# Reading a nanobody interface, one replacement at a time

The target is a cupin domain-containing protein from Acidobacteriota. Cupins are a large superfamily built around a small beta barrel. The binder is a nanobody, a single antibody domain that usually grips its target with three loops, CDR1 to CDR3. Every structure and every ranking here comes from computer prediction; nothing has been measured in a laboratory.

Target sequence: MKFTLEEFLAKLPSPADEKWKGGVWDVEALRKKNVSLVFFAPRGTDYQTFHDEDEFYFIIRGWGELTIDDKTFSCETGDAFFVPAKVSHHFENFTDDFATWAIFF

Starting nanobody: QVQLQESGGGLVQAGGSLRLSCAASERTSNLGSMGWFRQGPGKEREFAAAISHLGTVTYYADSVKGRFTISRDNDKNTVYLQMNSLKPDDTAVYYCAAIRSKMVNDAVDESYYDYWGQGTQVTVSS

A model of the two together, with the target as the first chain:
Amino acid sequence: MKFTLEEFLAKLPSPADEKWKGGVWDVEALRKKNVSLVFFAPRGTDYQTFHDEDEFYFIIRGWGELTIDDKTFSCETGDAFFVPAKVSHHFENFTDDFATWAIFF
Amino acid sequence: QVQLQESGGGLVQAGGSLRLSCAASERTSNLGSMGWFRQGPGKEREFAAAISHLGTVTYYADSVKGRFTISRDNDKNTVYLQMNSLKPDDTAVYYCAAIRSKMVNDAVDESYYDYWGQGTQVTVSS
């Protein structure tokens, strides 16, 4: 299977509503056993707190910042991040074209 | 717009079992955590159980731990709540709920849940 940036950007956002005025900007591409590949292209504010699964993020477009716990890292296309389960994190100060693959496991 | 429909409620004797089902109108793999909340007579709605979008992490209120088991079948777009050793205090309307985002997600916090079913009545007689 092949998953492309253009294909997954075209799927987003899921429709806006009162809570999600800009829509929802994440969509699952594949699930196998205990692993999920999610396309995540945040727009505006990333309101994440933490997840109960371990995560990799792979930056595939644009630039920004990722705060993991109390540390902030610059994010550039080609970078990878590991975020352990239950560790607070969010993206901020990202470009309008920002996009990632997230792997939950 | 995801529609959630509960089934499996009813009247059961104390010590008995029931299995609730929640069918989603879309693939459940497109949703974040899913869960069950309940509202007993004269009480506020409270968290009962939840399951992560991967299905690998489950959450239970202390009042139901060891008796209730939540599971998720994404092939059937369904979440289940197996309720064993039922007590009269378990009498409530049980609501299925789902979070839209896989990223902005807190499975035990009712305020994160976007979609809600109509509820199914569970009545446990002594």

Residues are numbered sequentially along each chain, so the nanobody numbers don't follow an antibody scheme.

In the starting model, two binder loops do most of the work. In CDR2, Leu54 nestles among target residues Asn34, Val35, Phe104 and Phe105, while Ser52, Thr56 and Tyr59 hydrogen-bond to the acidic pair Asp52 and Glu53. In CDR3, Arg100 forms a salt bridge with target Asp17, Lys102 forms another with target Asp26, and Met103 sits among Phe40, Tyr57 and Phe104 of the target. Farther along CDR3, binder Asp114 pairs with target Lys19.

Each step below makes one or two replacements in the parent sequence, meaning the best-ranked design so far. Try to guess each result before reading on.

## R100L, M103W

What happens when CDR3 trades the charged Arg100 for leucine and the flexible Met103 for bulky tryptophan?

The design ranks far worse, so the parent sequence stays. Arg100 had held target Asp17 through a salt bridge and hydrogen-bonded to the backbone of Pro15; Met103 had lain against Asp26, Phe40, Gln48, Tyr57 and Phe104. The model finds no trustworthy placement for either new side chain. Leucine cannot replace arginine's charge, which probably hurts, but the two effects cannot be separated here.

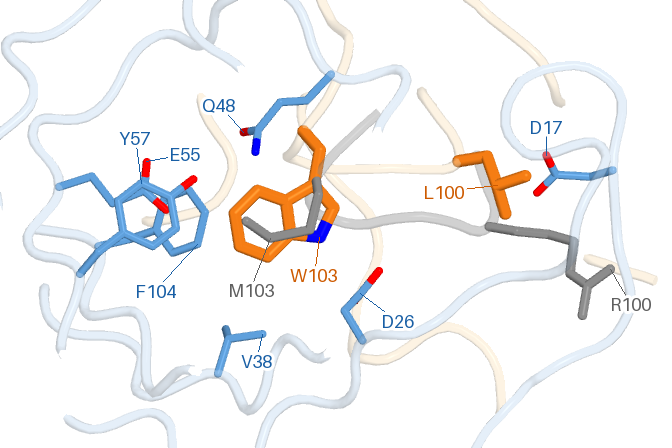
Close-up of R100L and M103W, with the old side chains in gray, the new ones in orange and target residues, including Asp17, Tyr57 and Phe104, in blue. The close-ups each come from a single predicted structure, whose polar contacts are dashed; only those that persist from model to model count as bonds in the text.

## L54Y, S111E

Can Leu54, in CDR2, become the larger, aromatic tyrosine while Ser111, late in CDR3, becomes glutamate?

This pair also ranks far worse, and the parent sequence is unchanged. Leu54 had filled a mostly greasy site beside target Val35, Phe104 and Phe105, whereas Ser111 had only brushed Lys19. Neither new residue is placed reliably, so the contacts cannot say which one does the damage. Tyrosine's extra size may be a poor match for the leucine site.

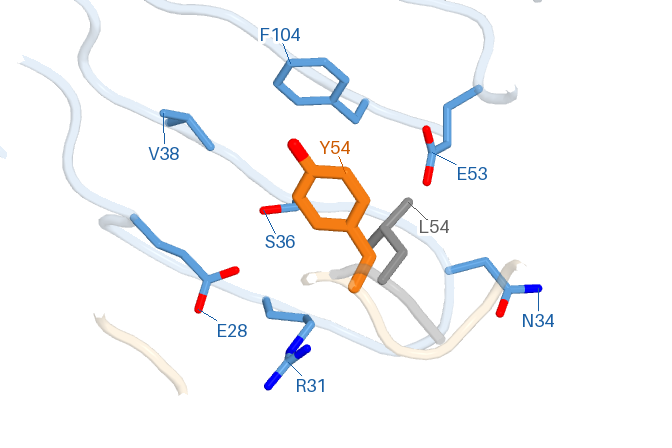
Close-up of L54Y beside target residues Arg31, Asn34, Glu53 and Phe104.

## L54N, Y112N

If tyrosine is too large, is a smaller, polar side chain easier to accept? Here Leu54 becomes asparagine, and Tyr112 in CDR3 does too.

The result is a poorer predicted binder, and neither replacement is kept. Asn54 gains a hydrogen bond to the backbone of target Asn34, but leucine's packing on Val35, Ser36, Glu53, Phe104 and Phe105 disappears, as does its backbone hydrogen bond to Arg31. Position 112 keeps its backbone bond to target Lys19. The likeliest reason is that a polar side chain poorly replaces a greasy one beside the two phenylalanines.

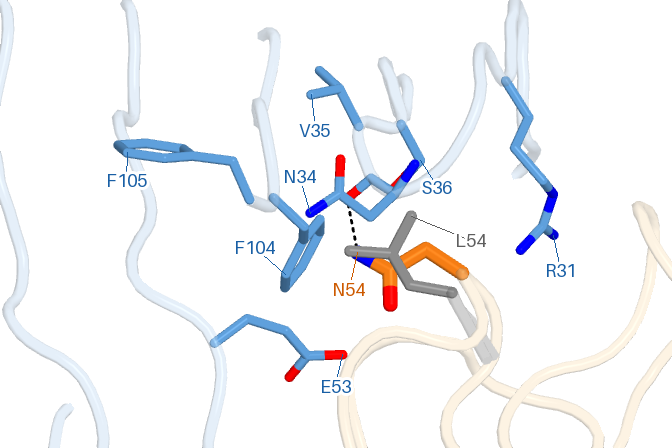
Close-up of L54N with target residues Asn34, Val35, Phe104 and Phe105.

## L54K, M103Y

What if Leu54 becomes a long, positively charged lysine, and Met103 an aromatic tyrosine with a polar hydroxyl?

The pair ranks far worse, leaving the parent sequence as it was. Both original side chains had rested against target Phe104 from different loops, and now neither replacement has a dependable position. Lysine's charge is probably unwelcome near target Phe104, Phe105 and the positively charged Arg31. What tyrosine contributes at 103 remains unknown, because it is never tried alone.

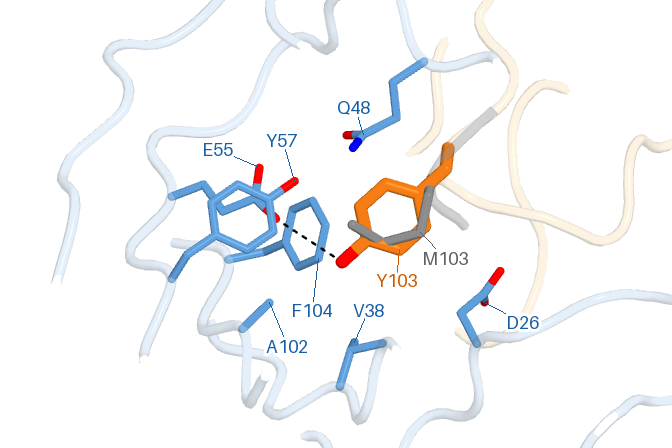
Close-up of M103Y with target residues Asp26, Gln48, Tyr57 and Phe104.

## K102L, M103F

Two neighbors in CDR3 turn greasier: Lys102 becomes leucine, and Met103 becomes phenylalanine. Is that worth giving up a charge?

The design ranks better, and both replacements are carried forward. The cost is real: Lys102's salt bridge with target Asp26 goes, though the backbone hydrogen bond there survives. Leu102 still packs on Glu28 and Val38. Phe103 keeps all of methionine's neighbors and adds target Val38 and Ala102. A flat aromatic ring probably suits this largely hydrophobic patch, though the two effects come as a pair.

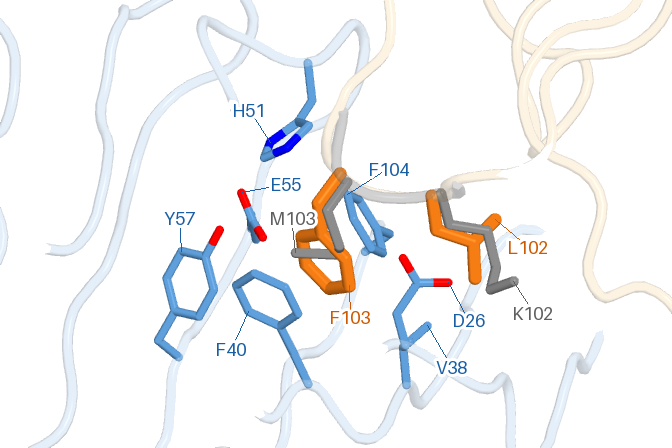
Close-up of K102L and M103F with target residues Asp26, Val38, Phe40, Tyr57 and Phe104.

## L54F, S101G

Phenylalanine is now in the parent sequence at 103. Does it also work at 54 in CDR2, when Ser101 in CDR3 becomes glycine?

No: this design ranks far worse and is not carried forward. Leu54 had packed among Arg31, Asn34, Val35, Glu53, Phe104 and Phe105 of the target, and Ser101 had touched Trp20 and hydrogen-bonded to Asp26. Neither new residue has a clear placement. Glycine has no side chain to restore that hydrogen bond, which may contribute, but the blame cannot be divided.

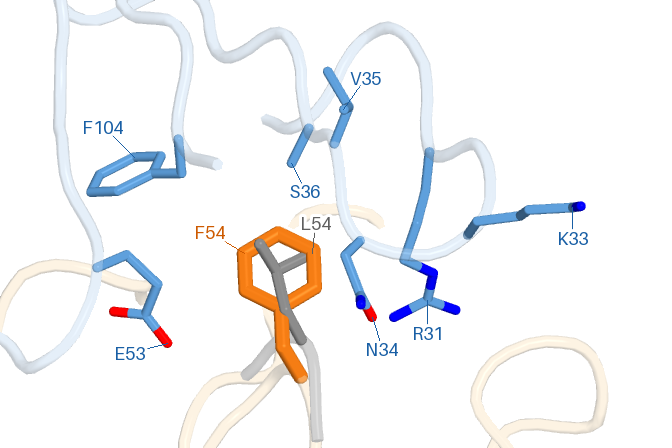
Close-up of L54F with target residues Arg31, Asn34, Val35 and Phe104.

## G55R

Gly55 sits in CDR2 between two contact residues. Would a long, positively charged arginine there find a partner, perhaps the acidic Glu53 of the target?

The design ranks worse, so glycine stays. Gly55 had made only a glancing contact with target Glu53, and Arg55 makes no lasting contact at all. Opposite charges nearby are evidently not enough for the model to pair them. The contacts give no fuller explanation.

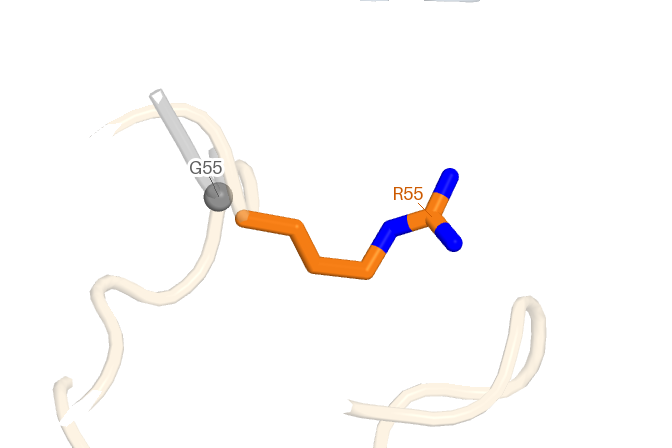
Close-up of G55R, where no target residue is close enough to be drawn.

## V57H, V104N

Two valines become polar, Val57 in CDR2 to histidine and Val104 in CDR3 to asparagine. Can new hydrogen bonds pay for the change?

They do not seem to: the design ranks worse, and the parent sequence stands. His57 bonds to the backbone of target Asp52, and Asn104 to that of Tyr47, although position 104 loses its packing on Gln48. Elsewhere, binder Thr56 loses its hydrogen bond to Glu53, and Tyr59 loses one to Lys86. Those losses may outweigh the gains, but the pair is tested only together.

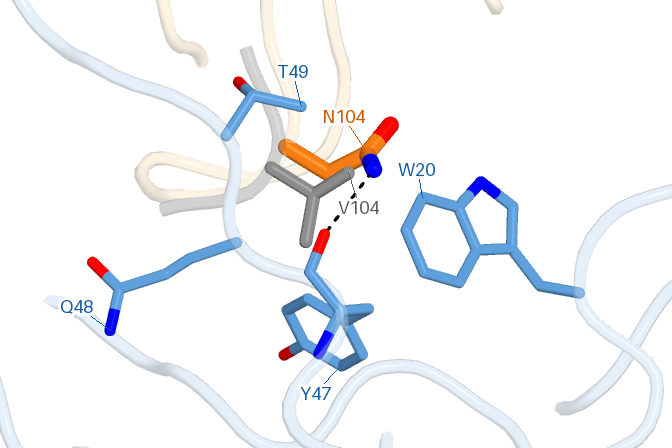
Close-up of V104N with target residues Trp20, Tyr47, Gln48 and Thr49.

## R100F

Arg100 now changes alone, to phenylalanine. How much does this single CDR3 side chain matter?

A great deal, it appears: the design ranks far worse, and arginine is retained. Arg100 had formed a salt bridge with target Asp17 and hydrogen bonds to Ser14 and the Pro15 backbone. Phe100 keeps only the packing on Val24. Binder Ser101 and Leu102 also lose their hydrogen bonds to target Asp26. The simplest inference is that an uncharged ring cannot satisfy Asp17.

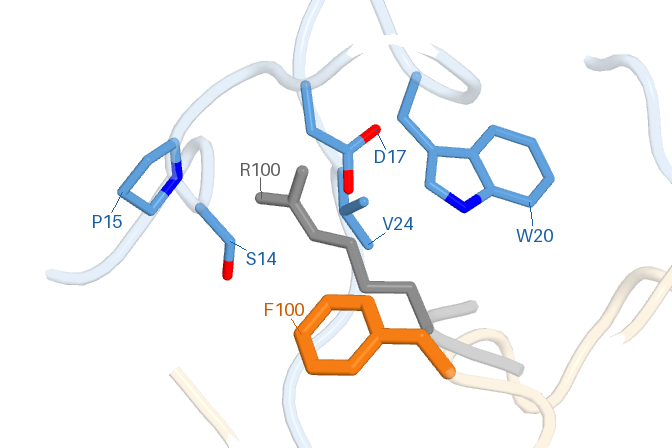
Close-up of R100F with target residues Ser14, Pro15, Asp17 and Val24.

## H53L

His53 lies in CDR2, next to the sensitive Leu54. What if it, too, becomes leucine?

The single replacement makes a better predicted binder, and Leu53 joins the parent sequence. The backbone hydrogen bond to target Arg31 is untouched, as is the packing on that residue, while leucine adds contact with Phe104. Binder Tyr59 loses a hydrogen bond to Lys86, evidently at an acceptable price. A greasy side chain probably suits the neighborhood of Phe104 better than histidine's polar ring.

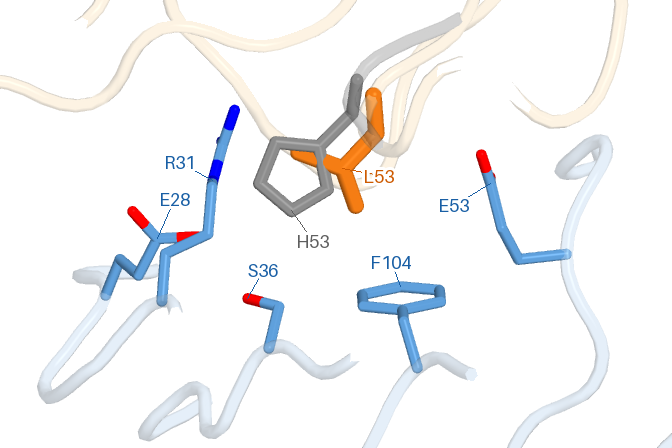
Close-up of H53L with target residues Arg31, Ser36, Glu53 and Phe104.

## V57T

Val57, also in CDR2, becomes threonine, which is similar in size but carries a hydroxyl. Is the difference noticeable?

Hardly: the design ranks about level with the parent sequence, which is kept. Both side chains pack on target Asp52, and binder Thr56 now touches Asp52 as well. With size and contact nearly the same, a neutral result is reasonable.

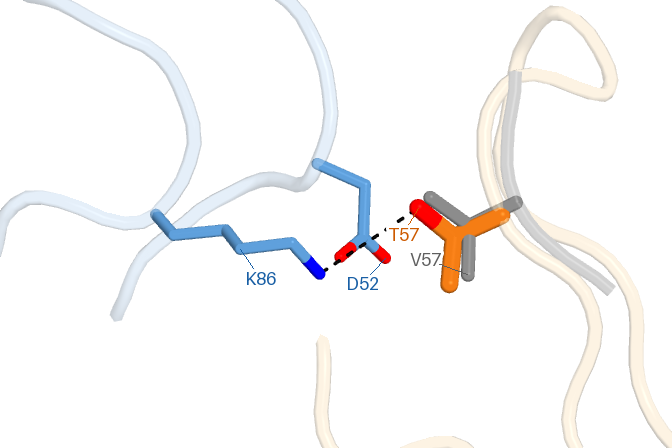
Close-up of V57T with target residues Asp52 and Lys86.

## L53F

Leucine has just proved useful at 53. Would the larger, aromatic phenylalanine reach farther?

It does reach farther, yet the design ranks worse, and Leu53 stays. Phe53 keeps its contacts with target Arg31 and Phe104 and adds Glu28, Ser36 and Val38. Meanwhile, binder Leu31 loses a backbone hydrogen bond to Arg31, and Thr56 loses its contacts with Glu53. The bulkier ring may disturb its neighbors; more contact for one residue need not mean a better interface.

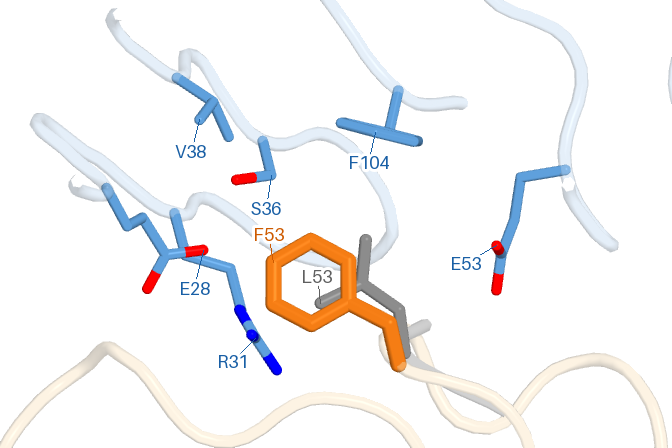
Close-up of L53F with target residues Glu28, Arg31, Val38 and Phe104.

## L102F, F103I

What if the aromatic ring in effect moves one place along CDR3, with Leu102 becoming phenylalanine and Phe103 isoleucine?

The two designs rank about equal, so the parent sequence does not change. Phe102 adds contact with target Val27, while Ile103 gives up Tyr57 and Ala102. The backbone at 103 swaps its hydrogen bond with Thr49 for one to His51, and binder Asn30 trades bonds to Asp26 for one to Glu28. Gains and losses seem to balance, with the patch remaining hydrophobic throughout.

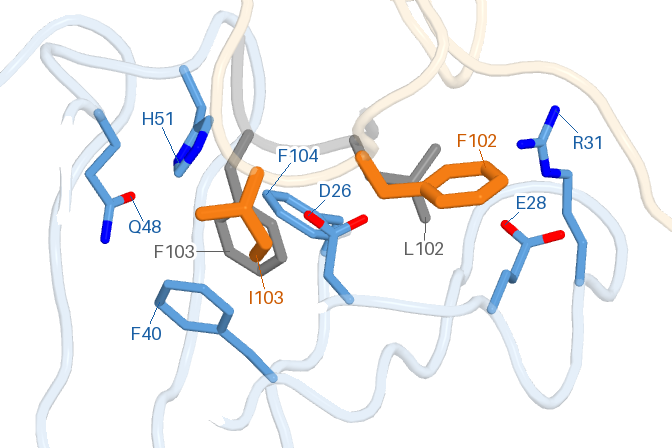
Close-up of L102F and F103I with target residues Asp26, Glu28, Phe40, His51 and Phe104.

## T56Y, V57K

In CDR2, small Thr56 becomes tyrosine, and Val57 becomes lysine. Could the lysine exploit the acidic Asp52?

The design ranks far worse, and both replacements are dropped. Lys57 still packs on target Asp52 but brings its positive charge close to Lys86. Tyr56 finds Asn34 and Phe105 but loses threonine's hydrogen bond to Glu53. In CDR3, Phe103 and Asn105 lose backbone hydrogen bonds with Thr49. Repulsion between the two lysines is a plausible part of the cause, though not an isolated one.

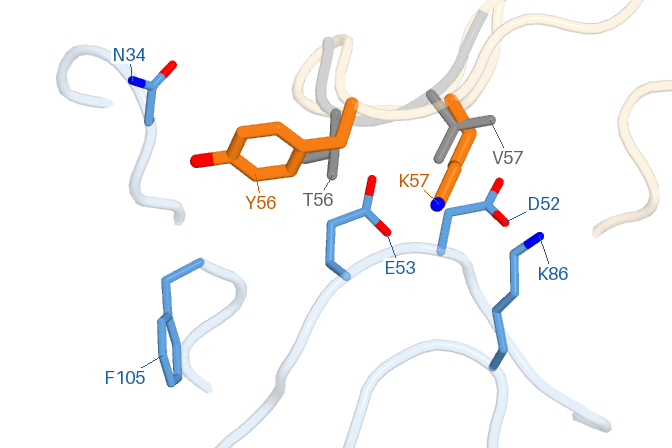
Close-up of T56Y and V57K with target residues Asn34, Asp52, Glu53 and Lys86.

## D106G, S111R

Two CDR3 residues at the margin change: Asp106 to glycine, and Ser111 to arginine. Can positions with so little contact matter?

Apparently so, since the design ranks better and both replacements enter the parent sequence. Yet residue 106 has no lasting contact before or after, and 111 keeps the same backbone hydrogen bond to target Lys19. The one visible gain is that binder Asp114, already paired with Lys19, now packs on it too. These contacts barely explain the improvement, and neither replacement can claim it alone.

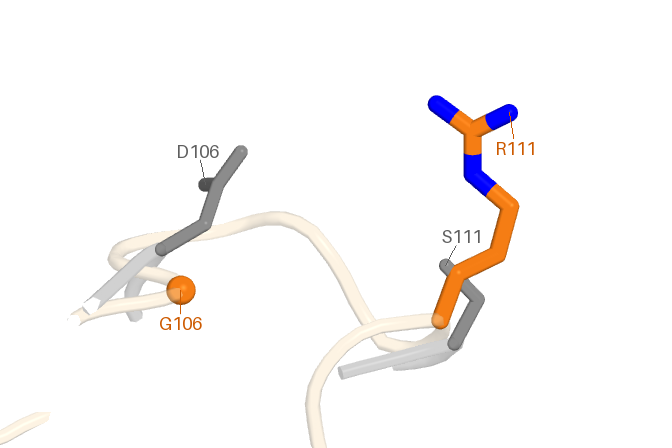
Close-up of D106G and S111R, where no target residue is close enough to be drawn.

## A107E

Ala107, near the tip of CDR3, becomes the longer, negatively charged glutamate. Does the added reach help?

The ranking is about the same, and alanine remains. Ala107 had merely grazed target Phe50, whereas Glu107 packs against it. Binder Arg100 also gains contacts with Ser14 and Trp20. That these extras bring no clear benefit may reflect how little a charged side chain gains from an aromatic neighbor.

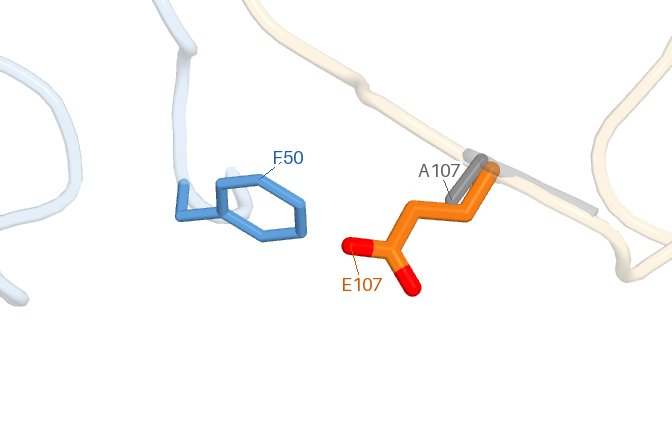
Close-up of A107E with target residue Phe50.

## R100Y, F103L

Tyrosine at 100 can still hydrogen-bond, and leucine at 103 is still greasy. Is this gentler pair of CDR3 replacements tolerated?

It is not: the design ranks far worse, and the parent sequence holds. Tyr100 bonds to target Ser14 but loses the salt bridge with Asp17 and the bond to the Pro15 backbone. Leu103 touches Tyr47 and His51 but loses Val38, Tyr57 and Ala102. Tyrosine's lack of positive charge is the likelier culprit, given the poor result of R100F, but leucine may share the blame.

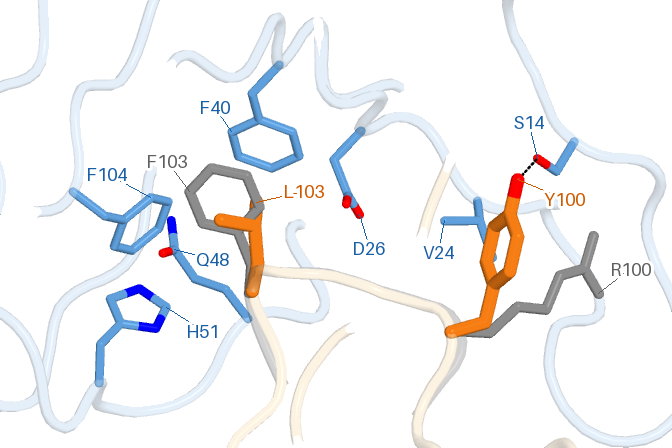
Close-up of R100Y and F103L with target residues Ser14, Val24, Phe40, His51 and Phe104.

## L53W, V57T

Leu53 becomes tryptophan, the largest side chain of all, alongside the V57T replacement already seen. What does the pair do?

It ranks far worse, and neither replacement is adopted. Trp53 keeps contact with target Arg31 and Phe104 and adds Ser36, while Thr57 still packs on Asp52. Nearby, however, Leu31 loses its backbone hydrogen bond to Arg31, and Leu54 loses one to Glu53 along with its packing on Val35. Because V57T alone is roughly neutral, the bulky tryptophan is the more probable cause.

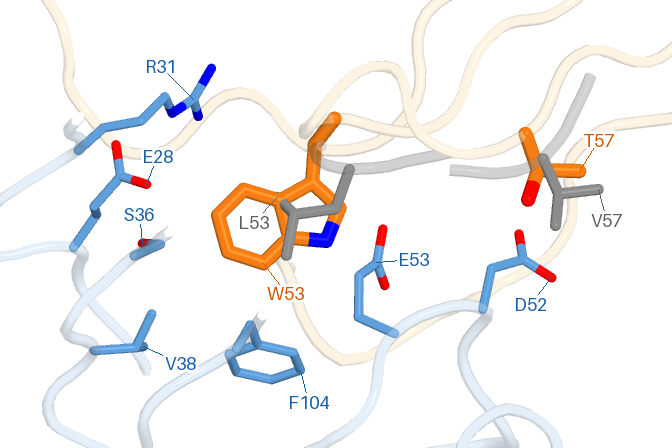
Close-up of L53W and V57T with target residues Arg31, Ser36, Asp52 and Phe104.

## The design that emerges

The best-ranked design overall is the parent sequence formed at the D106G, S111R step. It differs from the start by K102L, M103F, H53L, D106G and S111R, and it ranks far better than the starting nanobody.

Final nanobody: QVQLQESGGGLVQAGGSLRLSCAASERTSNLGSMGWFRQGPGKEREFAAAISLLGTVTYYADSVKGRFTISRDNDKNTVYLQMNSLKPDDTAVYYCAAIRSLFVNGAVDERYYDYWGQGTQVTVSS

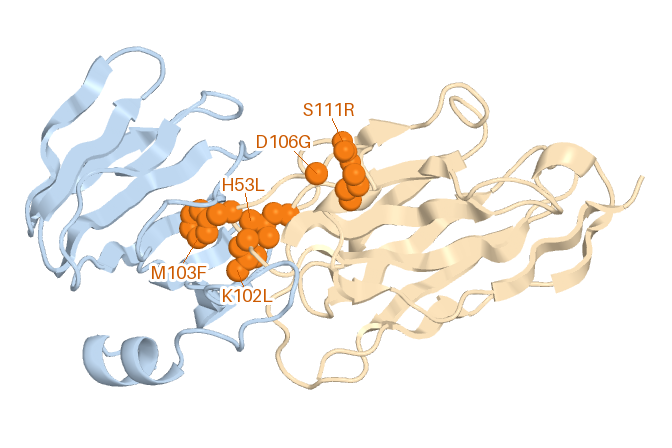
The whole final complex, with the target in pale blue, the binder in pale orange and the side chains that differ from the start as orange spheres.

## What this target wants from a binder

The predictions favor a greasy center with charged and polar anchors around it. At binder position 103, beside target Phe40, Tyr57 and Phe104, phenylalanine has the best support. Isoleucine holds level when 102 becomes phenylalanine. Tryptophan, tyrosine and leucine appear only in poorly ranked pairs, so their own effects remain uncertain. Position 102 accepts leucine or phenylalanine in the pairs tried, even without lysine's salt bridge.

Positions 53 and 54 both favor leucine. At 53, leucine ranks above histidine and phenylalanine, and tryptophan looks worse still. At 54, tyrosine, asparagine, lysine and phenylalanine all appear in designs that rank worse, always with a partner replacement. The pattern suggests a site that wants a greasy side chain of modest size.

Position 100 favors arginine, which can pair with target Asp17. Phenylalanine alone ranks far worse, and the leucine and tyrosine pairs agree. Around the acidic Asp52 and Glu53, the small Thr56 and Val57 serve well; threonine also passes at 57, but lysine there sits uncomfortably near target Lys86. Gly55 is best left small.

At the edge, Gly106 and Arg111 are favored together for reasons the contacts leave open, while position 107 seems indifferent to glutamate. The broader lesson is to avoid bulk in the CDR2 leucine sites, to keep the charge facing Asp17, and to judge a replacement by what its neighbors lose as well as by what it touches.